User: The target is a protease complex subunit PrcB family protein from Eubacteriales.

Target sequence: MFNRNKTSFHRIQVYIFLLSAALSSTFLFSGCSKQDDYPKTRDIDYTVVTGSEIPQELRKMIRERKENAFELSFSCEGELYIVKGYGKQLSPDFSITVNELYLSDNYIVFDTELYGPKQKSTSKAKSYPYIVVKTEYINKSIVFK

Starting minibinder sequence: EEKATLEVRDGDRKYIFKASYENGKIEVEVKEEKPIEDLRKNPGAINISREELIKIAKSFLEAFKEREQ

Co-folded model of the target and the binder:
């Protein structure tokens, strides 16, 4: 009879640590920030990916967050995936355009736009539009426009 | 040894989930980065509660484990 003791065969432990860093001194003067523009240094090469091209971890996260607008990134083994979701829509046939994906100083800028149906839909089906792009890993913060 | 990072944006906040498989263990670390002025230009996400963060961490862990096959 094989040993069925889960704890002695599987040493899987989950450690969840919540860390916070306070930068309170910067908030005292933040009212004058003027980051209105992100000048492009260069475009970033990317591929739009769907279905099984999206890592399972990311697919699961998208499925669980899609009811509301959301923004994710996921990196593994030198690949970076960037996700923009627009949340629940009351009809099908919305589409998403990537206007630009580019590097600006210390940021990746991901500029997308949601377009409604070309014709008014009579369907009461909901939809959950999102887009995933894949690029080489870049260790920069992402600005979603 | 395999590592993966998931970043979740919530308005001007960012949560970083790091999963790794080392020494026969899978570990998930969660880190909150406080608002930076550059990130304040992207409002729109609902503030994520602590309970929701735990759910996300568990879901990410499960998906990471299944990747091992």
């Amino acid at each position: 009879m094989f040993n069925r003791n889960k704890t002695s065969f599987h040493r899987i432990q989950v450690y969840i640590f919540l860390l916070s860093a306070a930068l309170s001194s910067t908030f005292l003067f933040s009212g004058c920030s003027k980051q209105d523009d992100y000048p492009k240094t260069r475009d970033i090469d990317y591929t739009v990916v769907t279905g099984s091209e999206i890592p399972q971890e990311l697919r699961k996260m998208i499925r669980e967050r899609k009811e509301n607008a959301f923004e994710l990134s996921f990196s593994c083994e030198g690949e970076l995936y960037i996700v923009k979701g627009y949340g629940k829509q009351l009809s099908p046939d919305f589409s998403i355009t990537v206007n630009e994906l580019y590097l600006s100083d210390n940021y990746i800028v991901f500029d997308t736009e949601l377009y409604g149906p070309k014709q008014k839909s009579t369907s009461k089906a909901k939809s959950y539009p999102y887009i995933v792009v894949k690029t080489e890993y870049i260790n920069k913060s992402i600005v979603f426009k | 040894e395999e590592k993966a990072t998931l970043e979740v944006r919530d308005g001007d906040r960012k949560y970083i989930f790091k999963a790794s498989y080392e020494n026969g263990k899978i570990e998930v670390e969660v880190k909150e980065e406080k608002p930076i002025e550059d990130l304040r230009k992207n409002p729109g996400a609902i503030n994520i509660s602590r309970e929701e963060l735990i759910k996300i961490a568990k879901s990410f862990l499960e998906a990471f484990k299944e990747r091992e096959q």

All structures here are predicted, and every statement about binding is computed from them, not measured. What do the binder substitutions K41->Y and F60->Y do?

Model: Predicted binding is weaker, so the starting design remains the template, the best design so far. Binder K41 only grazes the target, but helix residue F60 packs against target E57, M61 and F74. An added hydroxyl may suit that largely nonpolar patch poorly, though the variant has no reliable pose and neither substitution is isolated.

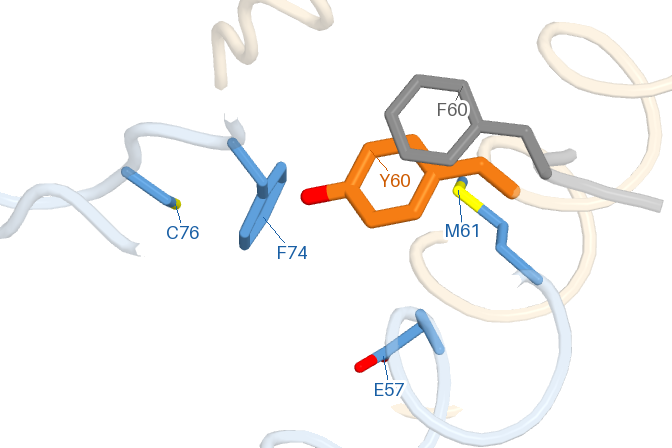
Binder F60->Y near target E57, M61, F74 and C76, with the old side chain gray, the new one orange and target residues blue. Dashes in these pictures mark polar contacts in a single prediction; the text follows the consensus of the predictions, so the two can differ.

User: What about R40->Y with A63->H?

Model: The modelled interaction gets weaker. Binder loop residue R40 has no stable contact, while A63 in the helix rests against target E57. Histidine may be too bulky there, but the variant cannot be placed with confidence.

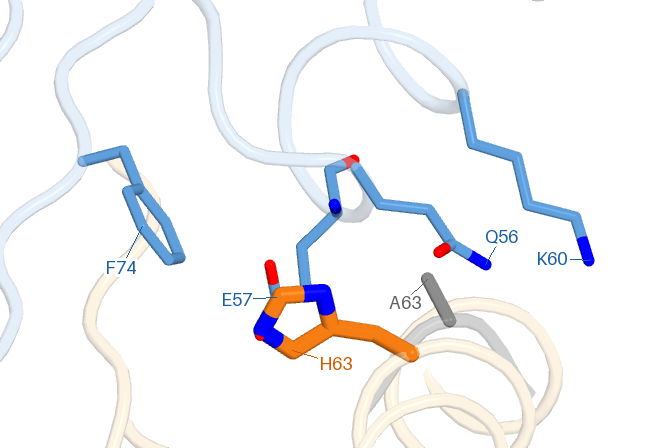
Binder A63->H overlaid on the template's pose, beside target Q56, E57, K60 and F74.

User: And I46->S with F60->R?

Model: Predicted binding is reduced, with no dependable pose. Binder I46 only brushes target N68 from a loop, so the likelier cause is putting a charge where F60 meets target M61 and F74.

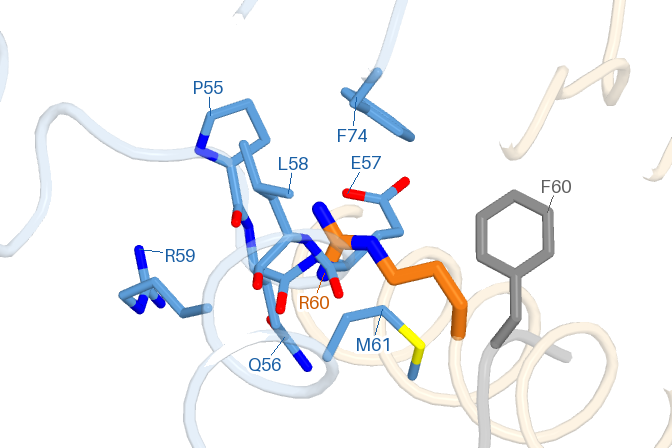
Binder F60->R overlaid on the template's pose, near target E57, M61 and F74.

User: What does V8->R do alone?

Model: It weakens predicted binding. V8, in the binder's first strand, packs against target L72. Arginine's placement is uncertain, but a long, charged side chain probably fits this hydrophobic contact badly.

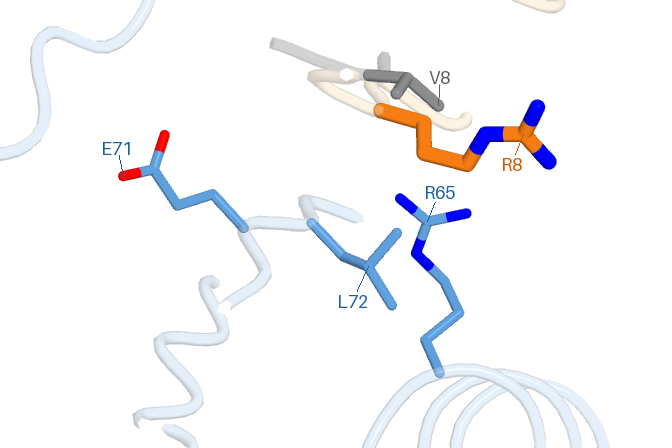
Binder V8->R with target R65, E71 and L72.

User: How does K14->R fare?

Model: Predicted binding is stronger, and this variant becomes the template. In the binder's second strand, lysine barely reaches target S141, whereas arginine hydrogen-bonds to it. That bond may explain the gain in this setting.

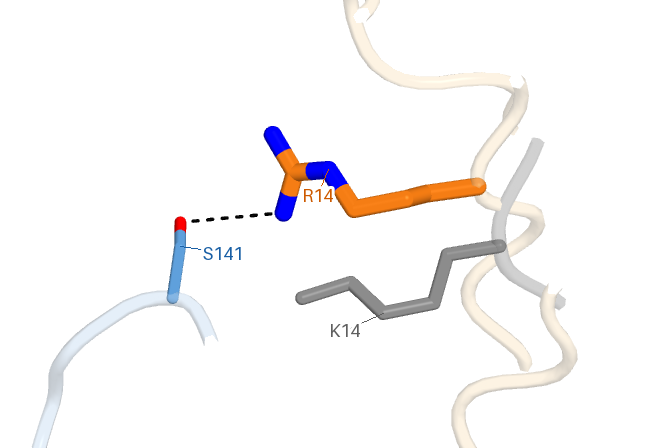
Binder K14->R beside target S141.

User: What about E29->P, K31->Y, E32->F and F60->Y?

Model: The modelled interaction gets much weaker, and no reliable pose emerges. Binder F60 packs against target E57 and F74, while the other positions, in the third strand, lack steady contacts. Tyrosine could disturb that packing, and proline could distort the strand.

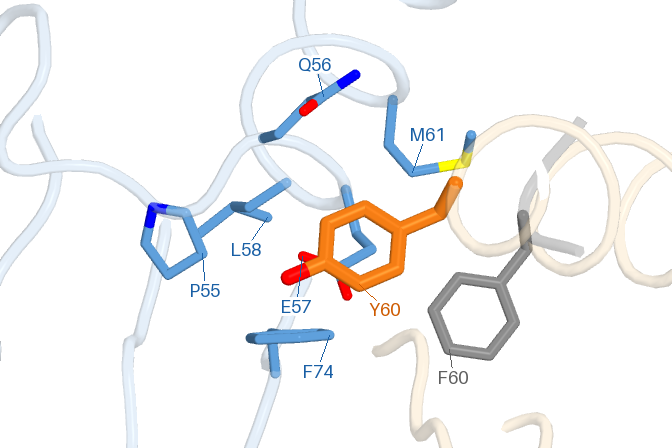
Binder F60->Y overlaid on the template's pose, near target E57, M61 and F74.

User: And A45->L with N47->K?

Model: Predicted binding is improved, and both substitutions join the template. Neither binder loop position touches the target consistently, before or after. The pose shifts and binder E62 gains a salt bridge to target K60, so the benefit may be indirect.

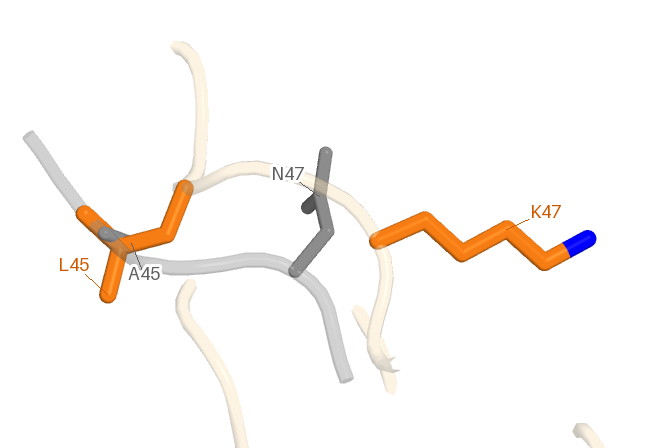
Binder A45->L and N47->K, with no target residue close enough to draw.

User: What happens with T5->I and R14->K?

Model: Predicted binding is weaker, so the template keeps T5 and R14. Binder position 5 retains its backbone hydrogen bond to target S75, and lysine bonds to target S141 as arginine does. The contacts do not explain the loss.

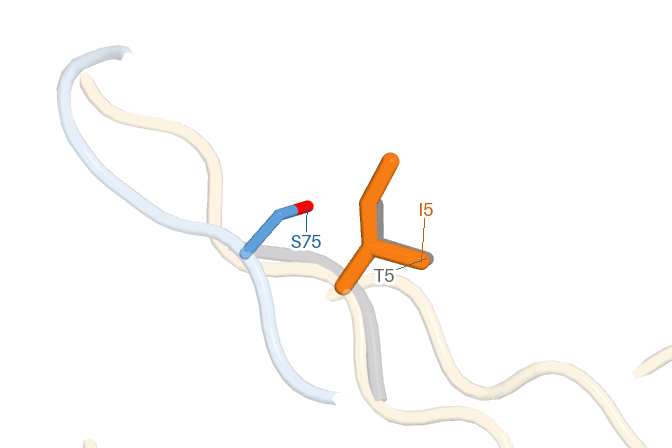
Binder T5->I beside target S75, with the template overlaid on the variant's pose.

User: How about E1->G, A4->L, E62->P and E66->N?

Model: Predicted binding is greatly reduced, leaving the pose uncertain. In the template, A4 nestles against target F74 and C76, and E62 pairs with target K60. Binder E66 skims target Q56, and binder E1 has no steady partner. Leucine may crowd the site, while proline removes a charge and may kink the helix.

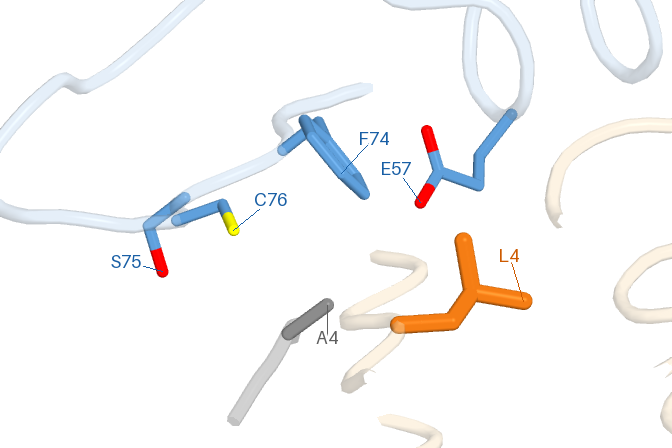
Binder A4->L overlaid on the template's pose, near target E57, F74, S75 and C76.

User: What comes of F60->Y with R67->V?

Model: The modelled interaction is far weaker, without a trustworthy pose. Binder helix residue R67 forms salt bridges with target E57 and E77, which valine cannot make. That loss may compound a disturbance of binder F60's packing.

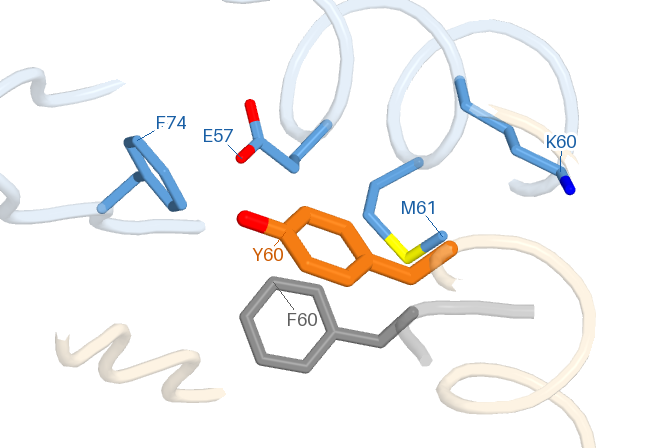
Binder F60->Y overlaid on the template's pose, among target E57, K60, M61 and F74.

User: And A4->G, E7->D, N42->H and I48->A?

Model: Predicted binding drops sharply, and the variant has no clear placement. Binder A4 packs against target F74 and C76, and binder E7 pairs its backbone with target S73, while the two loop positions make little or no contact. Glycine and aspartate both favor strands less, so they may loosen this paired edge.

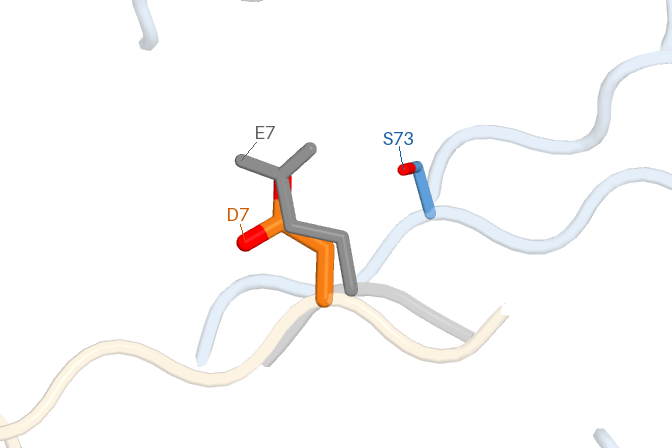
Binder E7->D overlaid on the template's pose, beside target S73.

User: What about K3->H, R9->P, A63->E and F64->W?

Model: Predicted binding is much weaker, with no convincing pose. Binder R9 shares a backbone hydrogen bond with target E71, a pairing that proline, lacking an amide hydrogen, could disrupt. Replacing binder A63 with glutamate may also repel target E57. Binder K3 and F64 make only glancing contacts.

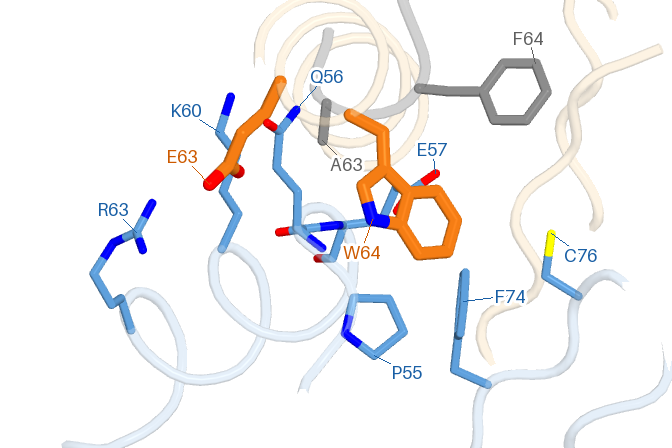
Binder A63->E and F64->W overlaid on the template's pose, near target Q56, E57 and K60.

User: What does E2->K do?

Model: Predicted binding is essentially unchanged, and the template keeps E2. This first-strand position goes from no steady contact to grazing target E77. Binder S59 gains a hydrogen bond to target K60 while binder R67 loses its salt bridge to target E77, changes that may cancel.

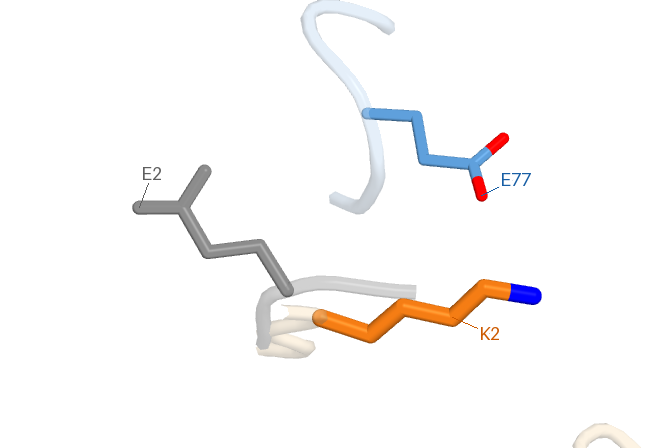
Binder E2->K beside target E77.

User: And R9->N with R67->K?

Model: The modelled interaction gets stronger, making this the template. Binder N9 keeps the backbone bond to target E71 and adds another hydrogen bond to it, giving up target I142 and F144. Binder K67 forms a salt bridge with target E79 instead of E57 and E77. The pose also shifts, bringing binder E7 to target S141 and loosening binder V8 from target L72, so neither substitution can take sole credit.

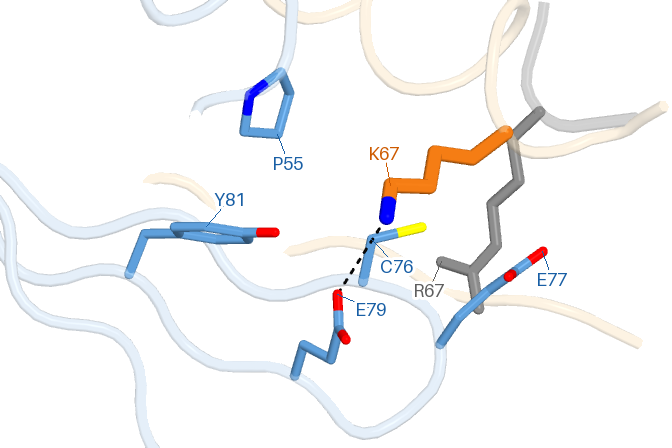
Binder R67->K near target C76, E77 and E79, with the earlier template overlaid on the variant's pose.

User: How do V8->P and K55->I fare?

Model: Predicted binding is far weaker, and the pose is unresolved. Binder V8 lightly touches target R65, E71 and L72, while K55 in the binder's helix has no steady contact. Proline probably distorts the strand between two positions that pair with the target's backbone.

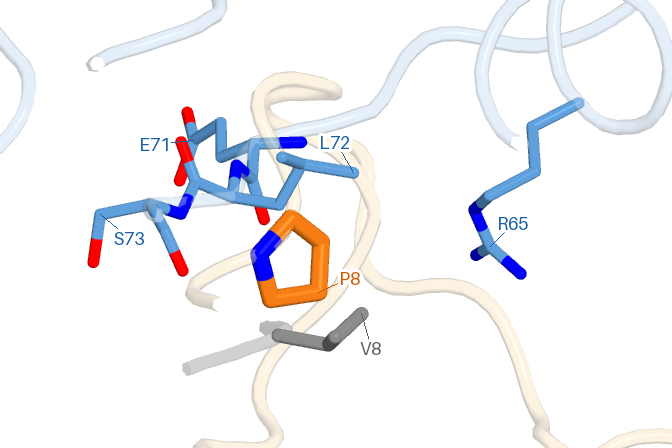
Binder V8->P overlaid on the template's pose, near target R65, E71, L72 and S73.

User: What about R14->K with I46->P?

Model: Predicted binding is improved, and the template takes both. Binder position 14 goes from bonding with target S141 to brushing it, while P46 keeps the packing against target N68. In a shifted pose, binder A4 regains target F74 and binder V8 packs against target R65 and L72, though binder E7 loses target S141. Proline may stiffen the loop usefully, and arginine at 14 appears dispensable.

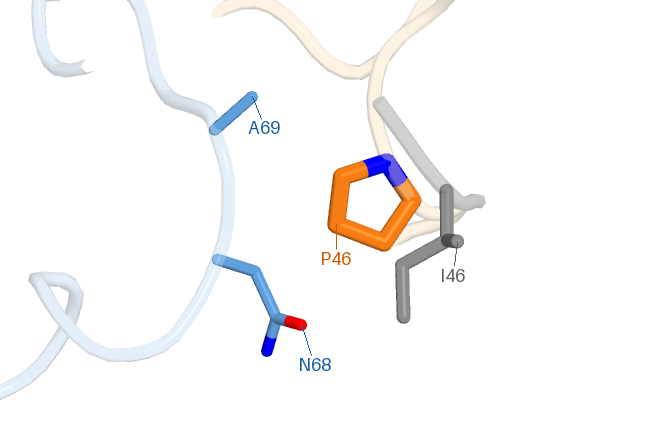
Binder I46->P near target N68 and A69, with the earlier template overlaid on the variant's pose.

User: And N9->L, I56->V, S59->A and K65->S?

Model: The modelled interaction weakens greatly, with no reliable pose. Binder N9 and S59 hydrogen-bond to target E71 and E64 respectively, which leucine and alanine side chains cannot do. Those losses seem the likelier cause, since binder helix residues I56 and K65 make little or no contact.

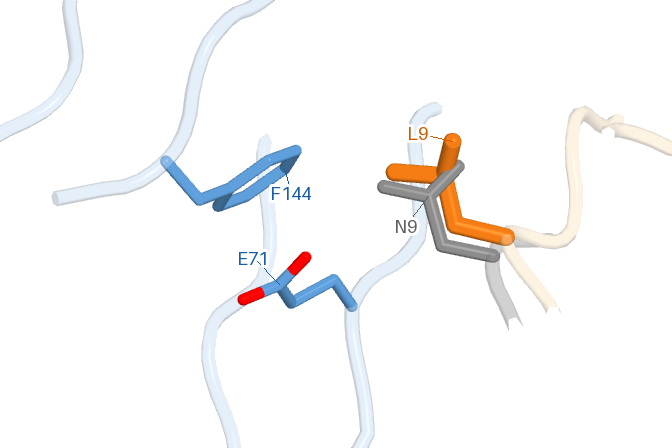
Binder N9->L with target E71 and F144.

User: What happens with I26->A, I36->P, D38->E and E68->F?

Model: Predicted binding is stronger, and this variant becomes the template. Binder loop residue I36 packs against target Y107, S141 and V143, whereas proline only grazes Y107. The other positions have no steady contact before or after. As the pose shifts, binder N42 gains a hydrogen bond to target E71, but other loop contacts disappear, so the contacts do not clearly explain the gain.

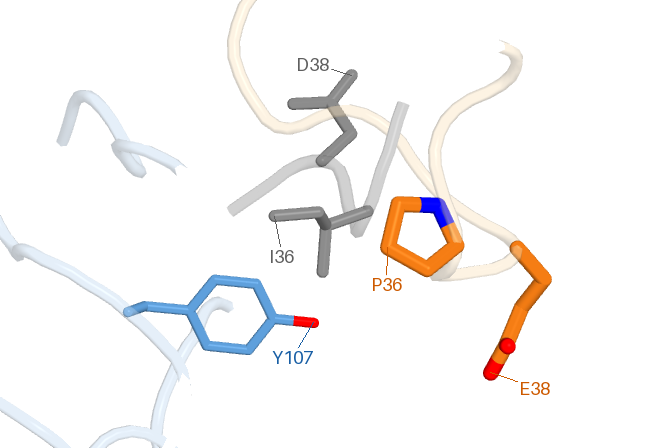
Binder I36->P and D38->E with target Y107, the earlier template overlaid on the variant's pose.

User: Which design is best overall, and what does this target want?

Model: The current template is best, with far stronger predicted binding than the start. It carries R9->N, I26->A, I36->P, D38->E, A45->L, I46->P, N47->K, R67->K and E68->F.

Final sequence: EEKATLEVNDGDRKYIFKASYENGKAEVEVKEEKPPEELRKNPGLPKISREELIKIAKSFLEAFKEKFQ

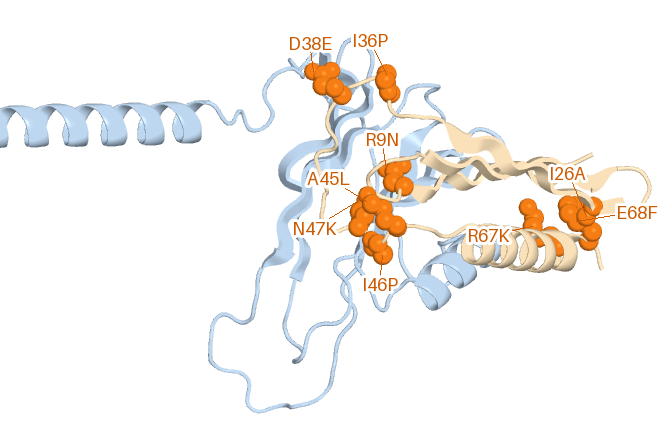
The final complex, with the target pale blue, the binder pale orange and side chains that differ from the start as orange spheres.

The predictions favor a binder strand whose positions 5, 7 and 9 pair with the backbone of target S75, S73 and E71. Along it, they favor small A4 against target F74 and C76, hydrophobic L6 and V8 against target M61 and L72, and polar N9 at target E71.

In the binder's helix, they favor phenylalanine at 60 against target M61 and F74, a small residue at 63, and S59 bonding to target E64. Charges are complementary, with binder E62 facing target K60 and binder K67 facing target E57. From the binder's loop, polar N42 bonds to target E71, while nonpolar L45 and P46 cover target N68 to E71.

The predictions disfavor proline in the pairing strand or helix, arginine at binder position 8, tyrosine or arginine at 60, bulk at 4 or 63, and nonpolar replacements at 9, 59 or 67. Only V8->R is isolated among these, so the rest are inferences from combined substitutions.